User: The target is p2-like prophage tail protein X from Pseudomonadota, possibly just one domain of it, and the binder is an antibody Fv.

Target: MRTVRANQGETLDQICYRTFGSTAEVTERALRLNPGLAELGPVLPEGTLILLPETEPTTRRIDTVQLWT

Starting design: VH: EVQLVESGGGLVQPGGSLRLSCAASGFTIRNYIMHWVRQAPGKGLEWVAYILPVINAKYYADSVKGRFTISADTSKNTAYLQMNSLRAEDTAVYYCAREKEPLVLPGMAYWGQGTLVTVSS VL: DIQMTQSPSSLSASVGDRVTITCRASQSVNNLLAWYQQKPGKAPKLLIYSASKLQSGVPSRFSGSRSGTDFTLTISSLQPEDFATYYCQQSQDDPLTFGQGTKVEIK

This is the structural model for those sequences.
Amino acid sequence: MRTVRANQGETLDQICYRTFGSTAEVTERALRLNPGLAELGPVLPEGTLILLPETEPTTRRIDTVQLWT
Amino acid sequence: EVQLVESGGGLVQPGGSLRLSCAASGFTIRNYIMHWVRQAPGKGLEWVAYILPVINAKYYADSVKGRFTISADTSKNTAYLQMNSLRAEDTAVYYCAREKEPLVLPGMAYWGQGTLVTVSS
Amino acid sequence: DIQMTQSPSSLSASVGDRVTITCRASQSVNNLLAWYQQKPGKAPKLLIYSASKLQSGVPSRFSGSRSGTDFTLTISSLQPEDFATYYCQQSQDDPLTFGQGTKVEIK
């Protein structure tokens, strides 16, 4: 787990994007990791502390196993 | 009225342990970033650690990583600093502080009066 | 780690003087900089948060400003009760760091 700060005028989507280059699934996971954020509205105050995974969470893949599972 | 009261300081030998407590009143600590900040005699302020209890987010200064553990018990409205493997350079007044706003780090608006930790042979 | 370098380390001034203290961050801290006042034997007191916003109950003679990574605390007309040590502190990156402090002495 890692922490980041919201920049002025940022939404959680934008923070996830600049951290991971990521999809809506990462943003949904970030909402679950940070239960108080939804109450702050879509635009977060500058300096809001956000807990994120160390690296983009992905379903672990082995190319052949992914096709069967 | 927001109040923070530190306790648990004292004299301890090098290698010893102490647990500091920060009892909070006038607010609930769950959504606030709580800090420990220390000041060695005649020296400046040094940030030690913070916790945001609602998500259990923690961070430590490099000088204390692996030796100190910050924690919170929201049912007791109290933050803690467990200090192990204490060294002479850990001698300081330890302050507990709360950020101004929930979930945000704009500045530590509320401080306790501090508790003295002396690490000496 | 972000280093915060305060200047000057100490100064003497007369009541009524305009006093400026600067704090330079070693890299961008955006607006996540606070200023604290500390009197001997007391806990620090928050003066300025988010670089330029005045904390409740702090006299309006105190102000903060930012130019890039340079931050300034200004006391527009120094009062006898302003004798203290002042610290800046960044909260942009972990670990959080304080400047080394500036001691203000009244002549």

How does this design sit on the target?

Model: Numbering runs sequentially along each chain, with HC and LC marking the antibody's heavy and light chains. The third HC loop lies along the target's Gly47 to Leu49 strand, where HC Leu103 and Leu105 make backbone hydrogen bonds and HC Val104 adds packing. HC Ile33, Tyr50, Leu52 and Leu105 gather around target Leu49. The light chain is more polar: LC Asn31 bonds to target Glu46, while LC Ser91 and Asp94 hold target Arg5. These structures and the binding effects that follow, however believable, are computed rather than measured.

User: Take that as the baseline, meaning the best design so far. What about glutamate in place of HC Leu105?

Model: The leucine rests against target Arg5 and Leu49, and its backbone bonds to target Gly47. The change is predicted to be very harmful, and no reliable binding arrangement emerges. Even with an arginine nearby, burying a charge beside target Leu49 probably costs too much.

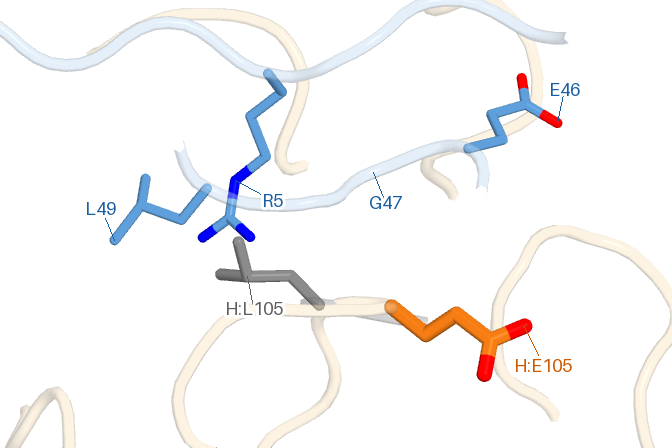
Glutamate (orange) in place of HC Leu105 (gray), with target Arg5, Glu46, Gly47 and Leu49 in blue. The close-ups each come from a single predicted structure, whose polar contacts are dashed; the text goes by what most predictions agree on, which may be fewer bonds.

User: And proline in place of LC Leu32, which lies against target Arg5, Glu46 and Gly47?

Model: That is predicted to be severely harmful. The complex is too uncertain to give new contacts, but proline has less reach and restricts the backbone, so it may both lose packing and distort the loop.

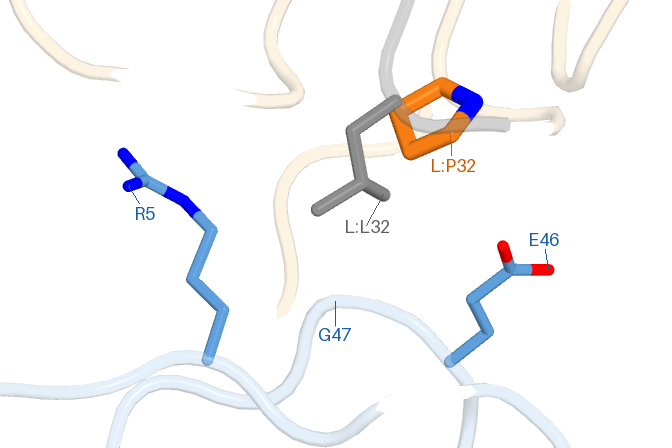
Proline in place of LC Leu32, with target Arg5, Glu46 and Gly47.

User: What does phenylalanine in place of LC Asn31 do?

Model: The asparagine nestles against target Glu46, with both backbone and side-chain hydrogen bonding. Replacing it is predicted to be very harmful, leaving the antibody's position unresolved. A phenyl ring cannot donate a hydrogen bond, which likely matters beside a glutamate.

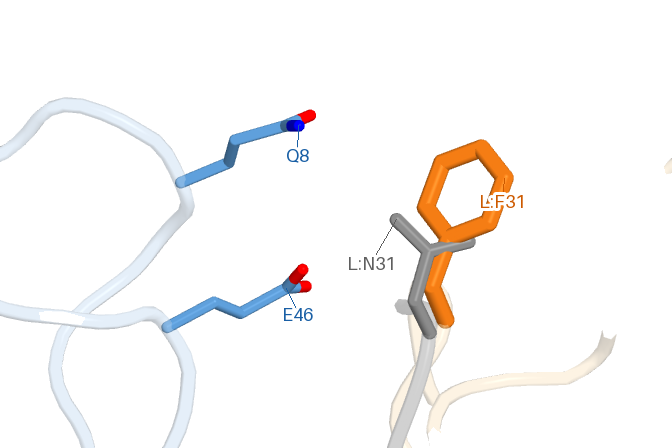
Phenylalanine in place of LC Asn31, laid onto the baseline's pose beside target Gln8 and Glu46.

User: How about leucine in place of HC Ile33, which touches target Leu49?

Model: It is predicted to be harmful, with no dependable placement on the target. The two side chains are the same size, so the cluster around target Leu49 may be sensitive to where they branch.

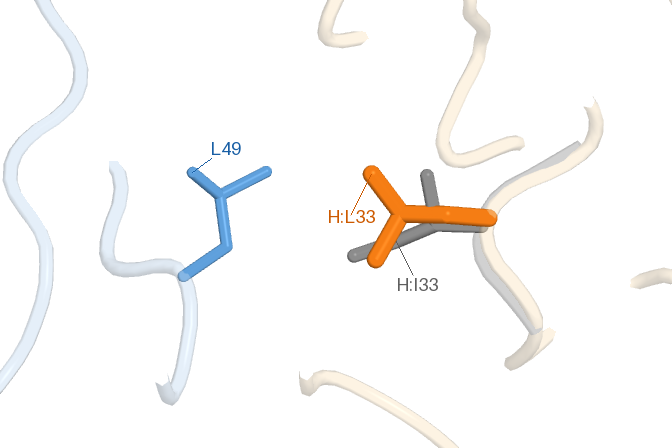
Leucine in place of HC Ile33, with target Leu49.

User: And valine in place of HC Ile55?

Model: The isoleucine meets target Asn34 and Leu51, and shortening it is predicted to be harmful. Valine's contacts cannot be established, though with one carbon fewer it may fall short of that surface.

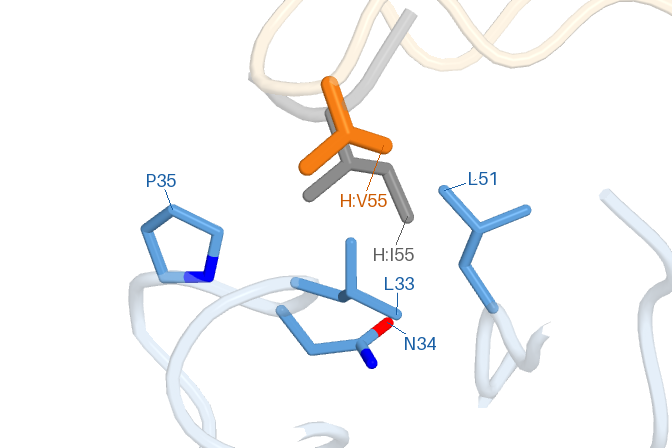
Valine in place of HC Ile55, with target Leu33, Asn34, Pro35 and Leu51.

User: What happens with glycine in place of HC Leu103?

Model: This leucine covers target Gly36 and Leu40 while its backbone bonds to target Leu49. Glycine is predicted to be harmful, and the binding mode becomes unclear. Removing the side chain presumably uncovers a nonpolar patch and loosens the loop.

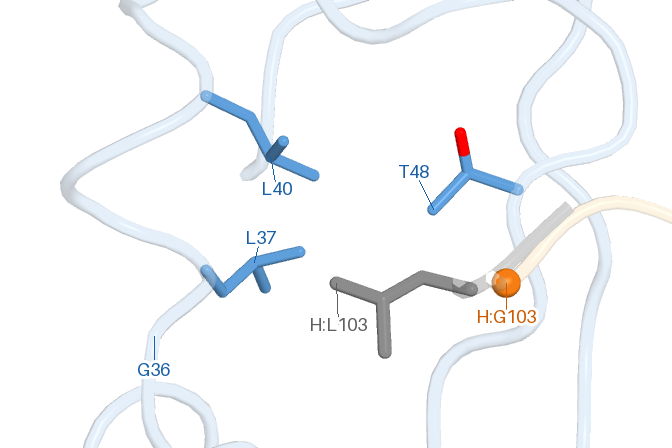
Glycine in place of HC Leu103, with target Gly36, Leu37, Leu40 and Thr48.

User: HC Val54 only grazes target Pro35. How does phenylalanine in place of that valine fare?

Model: The change is predicted to be strongly harmful and yields no trustworthy complex. So faint an original contact does not explain the loss; perhaps the ring lacks room.

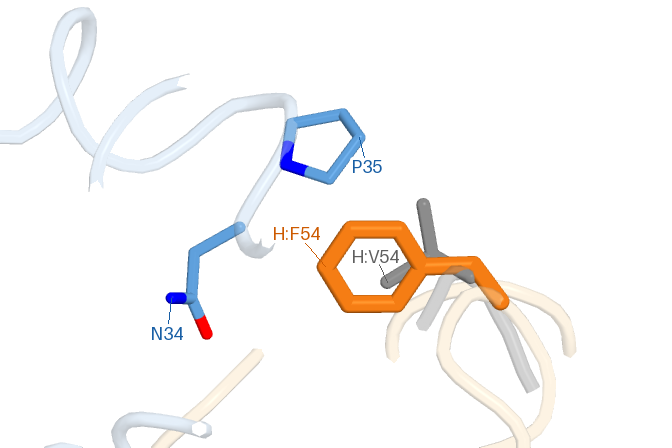
Phenylalanine in place of HC Val54, with target Asn34 and Pro35.

User: What about aspartate in place of HC Leu103, the residue over target Gly36 and Leu40?

Model: Aspartate is predicted to be very harmful, more so than glycine. Its contacts are uncertain, but a charge against this nonpolar patch plausibly adds the cost of shedding water to the loss of packing.

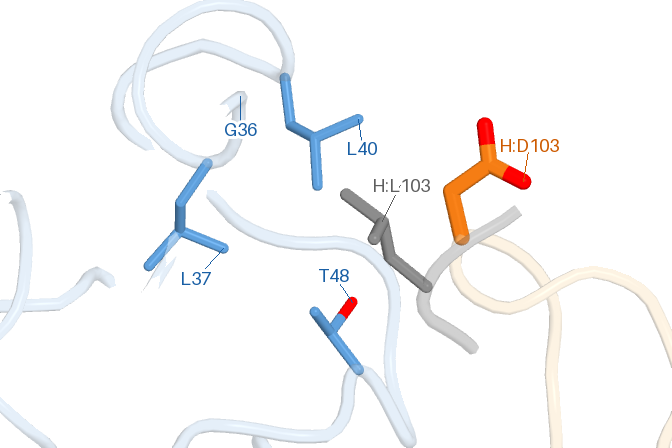
Aspartate in place of HC Leu103, with target Gly36, Leu37, Leu40 and Thr48.

User: And valine in place of HC Tyr50?

Model: The tyrosine hydrogen bonds to target Arg5 and leans on target Leu49. This change is predicted to be highly harmful, with no settled fit. Valine is hydrophobic but probably too short to fill the ring's space, and it has no hydroxyl.

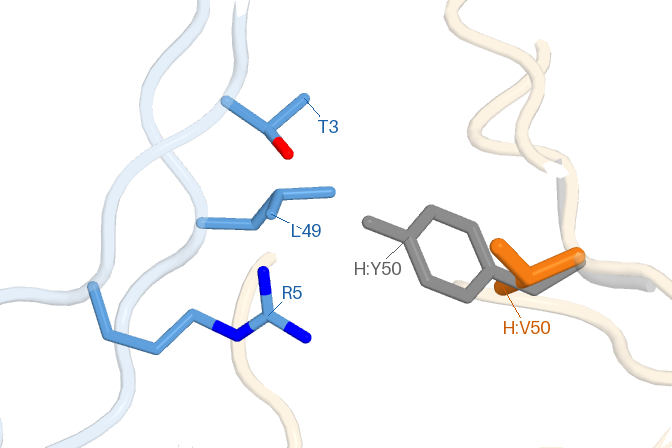
Valine in place of HC Tyr50, overlaid on the baseline's pose with target Thr3, Arg5 and Leu49.

User: How does alanine in place of HC Tyr50 do, beside the same target Arg5 and Leu49?

Model: It too is predicted to be highly harmful, and the docking is again in doubt. Together, these trials suggest that the position needs the reach of a large side chain.

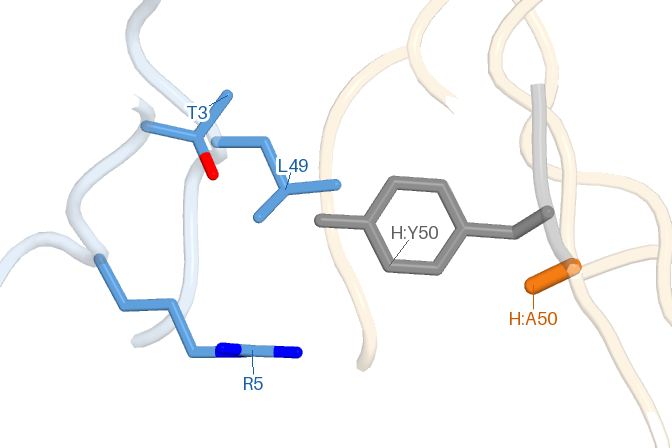
Alanine in place of HC Tyr50, with target Thr3, Arg5 and Leu49.

User: What about methionine in place of HC Leu103, again at target Gly36 and Leu40?

Model: Methionine is predicted to be helpful, and this design becomes the baseline. It keeps the contact with target Leu40 and the backbone bond to target Leu49, but no longer packs against target Gly36. The contacts alone do not explain the gain; a flexible, unbranched nonpolar chain may simply settle more comfortably.

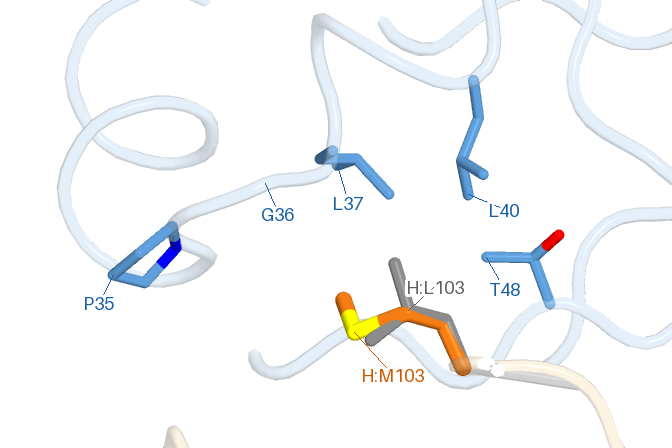
Methionine in place of HC Leu103, with target Pro35, Gly36, Leu37, Leu40 and Thr48.

User: On that baseline, what does aspartate in place of LC Asn30 do?

Model: The asparagine hydrogen bonds to target Asn7. The swap is predicted to be very harmful, and no credible arrangement is found. Aspartate has a similar shape but loses the amide donor, and its charge may be repelled by nearby target Glu46.

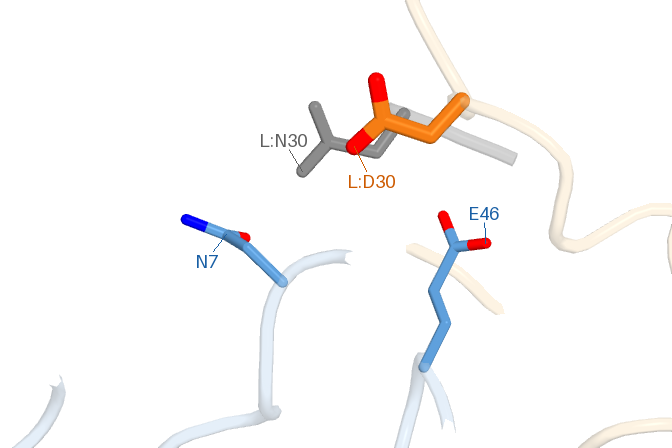
Aspartate in place of LC Asn30, with target Asn7 and Glu46.

User: And aspartate in place of HC Leu105, which touches target Arg5 and Leu49 and bonds to target Gly47?

Model: Like glutamate, it is predicted to be severely harmful, leaving the interface undefined. Neither acid seems able to make up for leucine's packing by pairing with target Arg5.

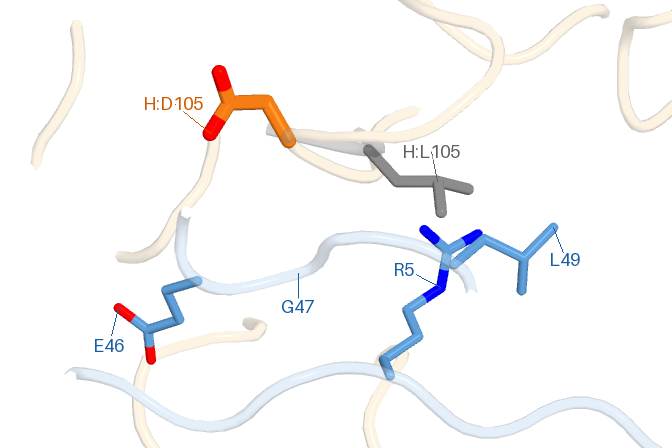
Aspartate in place of HC Leu105, with target Arg5, Glu46, Gly47 and Leu49.

User: How about phenylalanine in place of LC Leu32?

Model: The leucine still sits against target Arg5, Glu46 and Gly47. The ring is predicted to be very harmful, and its contacts cannot be assigned. Since proline also fares badly, this site probably depends on leucine's shape as well as its hydrophobicity.

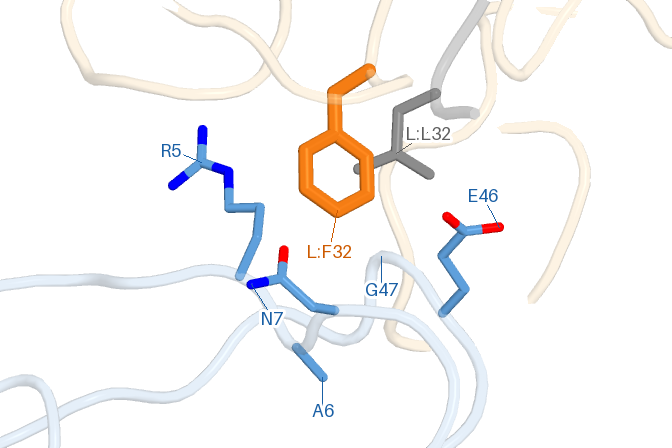
Phenylalanine in place of LC Leu32, with target Arg5, Ala6, Asn7, Glu46 and Gly47.

User: What comes of tyrosine in place of HC Leu105, next to target Arg5 and Leu49?

Model: Tyrosine is predicted to be strongly harmful, with no clear bound geometry. Its bulk might disturb the backbone bond to target Gly47. Taken with the acids, it points to a snug site for a medium-sized nonpolar residue.

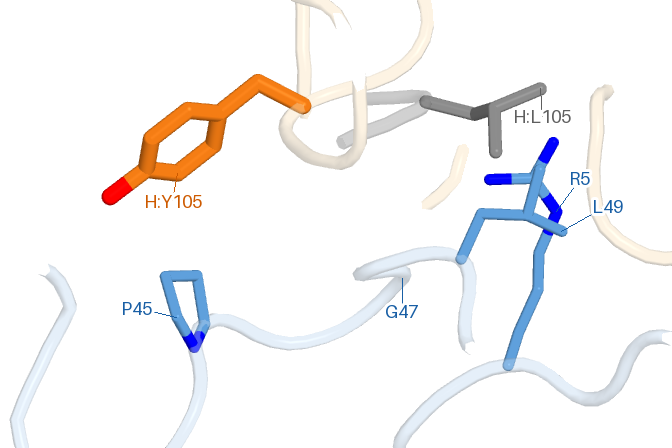
Tyrosine in place of HC Leu105, with target Arg5, Pro45, Gly47 and Leu49.

User: And aspartate in place of HC Ala57, which just brushes target Thr3 and Leu49?

Model: That change is predicted to be very harmful, and the antibody cannot be placed reliably. Alanine has little contact to lose, so the likelier cause is a larger, charged group at the edge of the hydrophobic cluster.

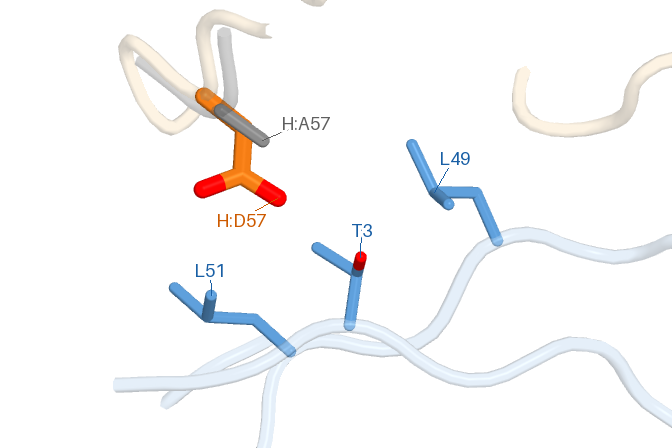
Aspartate in place of HC Ala57, superimposed on the baseline's pose with target Thr3, Leu49 and Leu51.

User: What does asparagine in place of LC Asp93 do?

Model: The aspartate makes only glancing contact with target Arg5. The change is predicted to be harmless but brings no clear gain, so it is not carried forward. Asparagine touches that arginine just as lightly. The charge here seems dispensable, probably because LC Asp94 supplies the salt bridge.

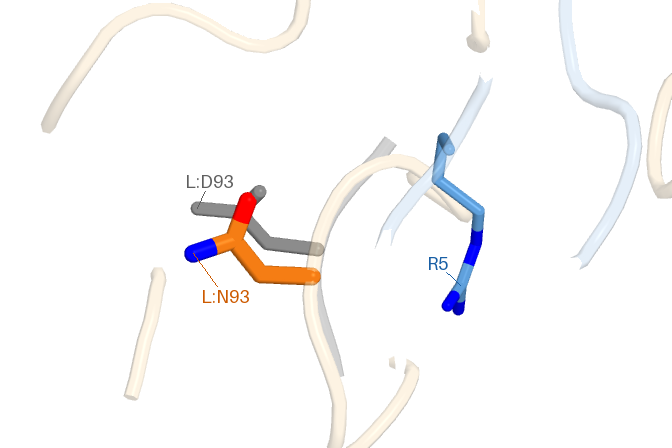
Asparagine in place of LC Asp93, with target Arg5.

User: And tryptophan in place of HC Met103?

Model: The methionine rests on target Leu40, with its backbone bonded to target Leu49. Tryptophan is predicted to be helpful and joins the baseline. It keeps both interactions and also spreads over target Asn34, Gly36, Leu37 and Thr48. The broad ring likely fills a patch that leucine and methionine only partly cover, consistent with the poor showing of glycine and aspartate.

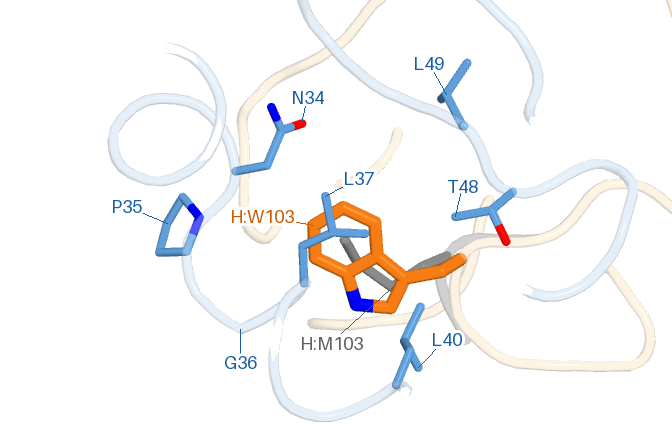
Tryptophan in place of HC Met103, with target Asn34, Gly36, Leu37, Leu40, Thr48 and Leu49.

User: Which design is best overall?

Model: It is the starting design with tryptophan in place of HC Leu103, reached by way of methionine: VH: EVQLVESGGGLVQPGGSLRLSCAASGFTIRNYIMHWVRQAPGKGLEWVAYILPVINAKYYADSVKGRFTISADTSKNTAYLQMNSLRAEDTAVYYCAREKEPWVLPGMAYWGQGTLVTVSS VL: DIQMTQSPSSLSASVGDRVTITCRASQSVNNLLAWYQQKPGKAPKLLIYSASKLQSGVPSRFSGSRSGTDFTLTISSLQPEDFATYYCQQSQDDPLTFGQGTKVEIK

It is predicted to bind far better than the start, and its interface is modelled with confidence. Most original contacts persist. However, HC Ile55 now meets target Asn34 and Pro35, and the hydrogen bonds from HC Tyr50 to target Arg5 and from LC Asn30 to target Asn7 no longer appear.

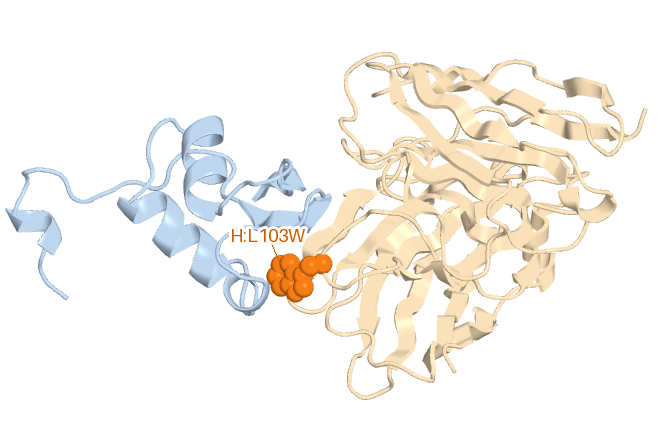
The whole final complex, with the target pale blue, the binder pale orange and tryptophan in place of HC Leu103 as orange spheres.

User: So what does this target want from a binder?

Model: The predictions favor a loop whose backbone pairs with target Gly47 and Leu49, carrying a large hydrophobic side chain at HC 103, with tryptophan the best of those tried, and leucine at HC 105. Around target Leu49 they favor a closely fitted nonpolar cluster, including HC Ile33 and the ring of HC Tyr50, with HC Ile55 alongside.

On the light chain, they favor leucine at LC 32 and neutral amides at LC 30 and 31, near target Glu46. LC Ser91 and Asp94 hold target Arg5, and HC Leu52 and Val104 add packing, though no trial tests those positions.

The predictions argue against acids at HC 57, 103 and 105 or LC 30, against shrinking HC 50, 55 or 103, and against proline at LC 32. Added aromatic bulk is favored at HC 103, but is best avoided at HC 54, HC 105, LC 31 and LC 32.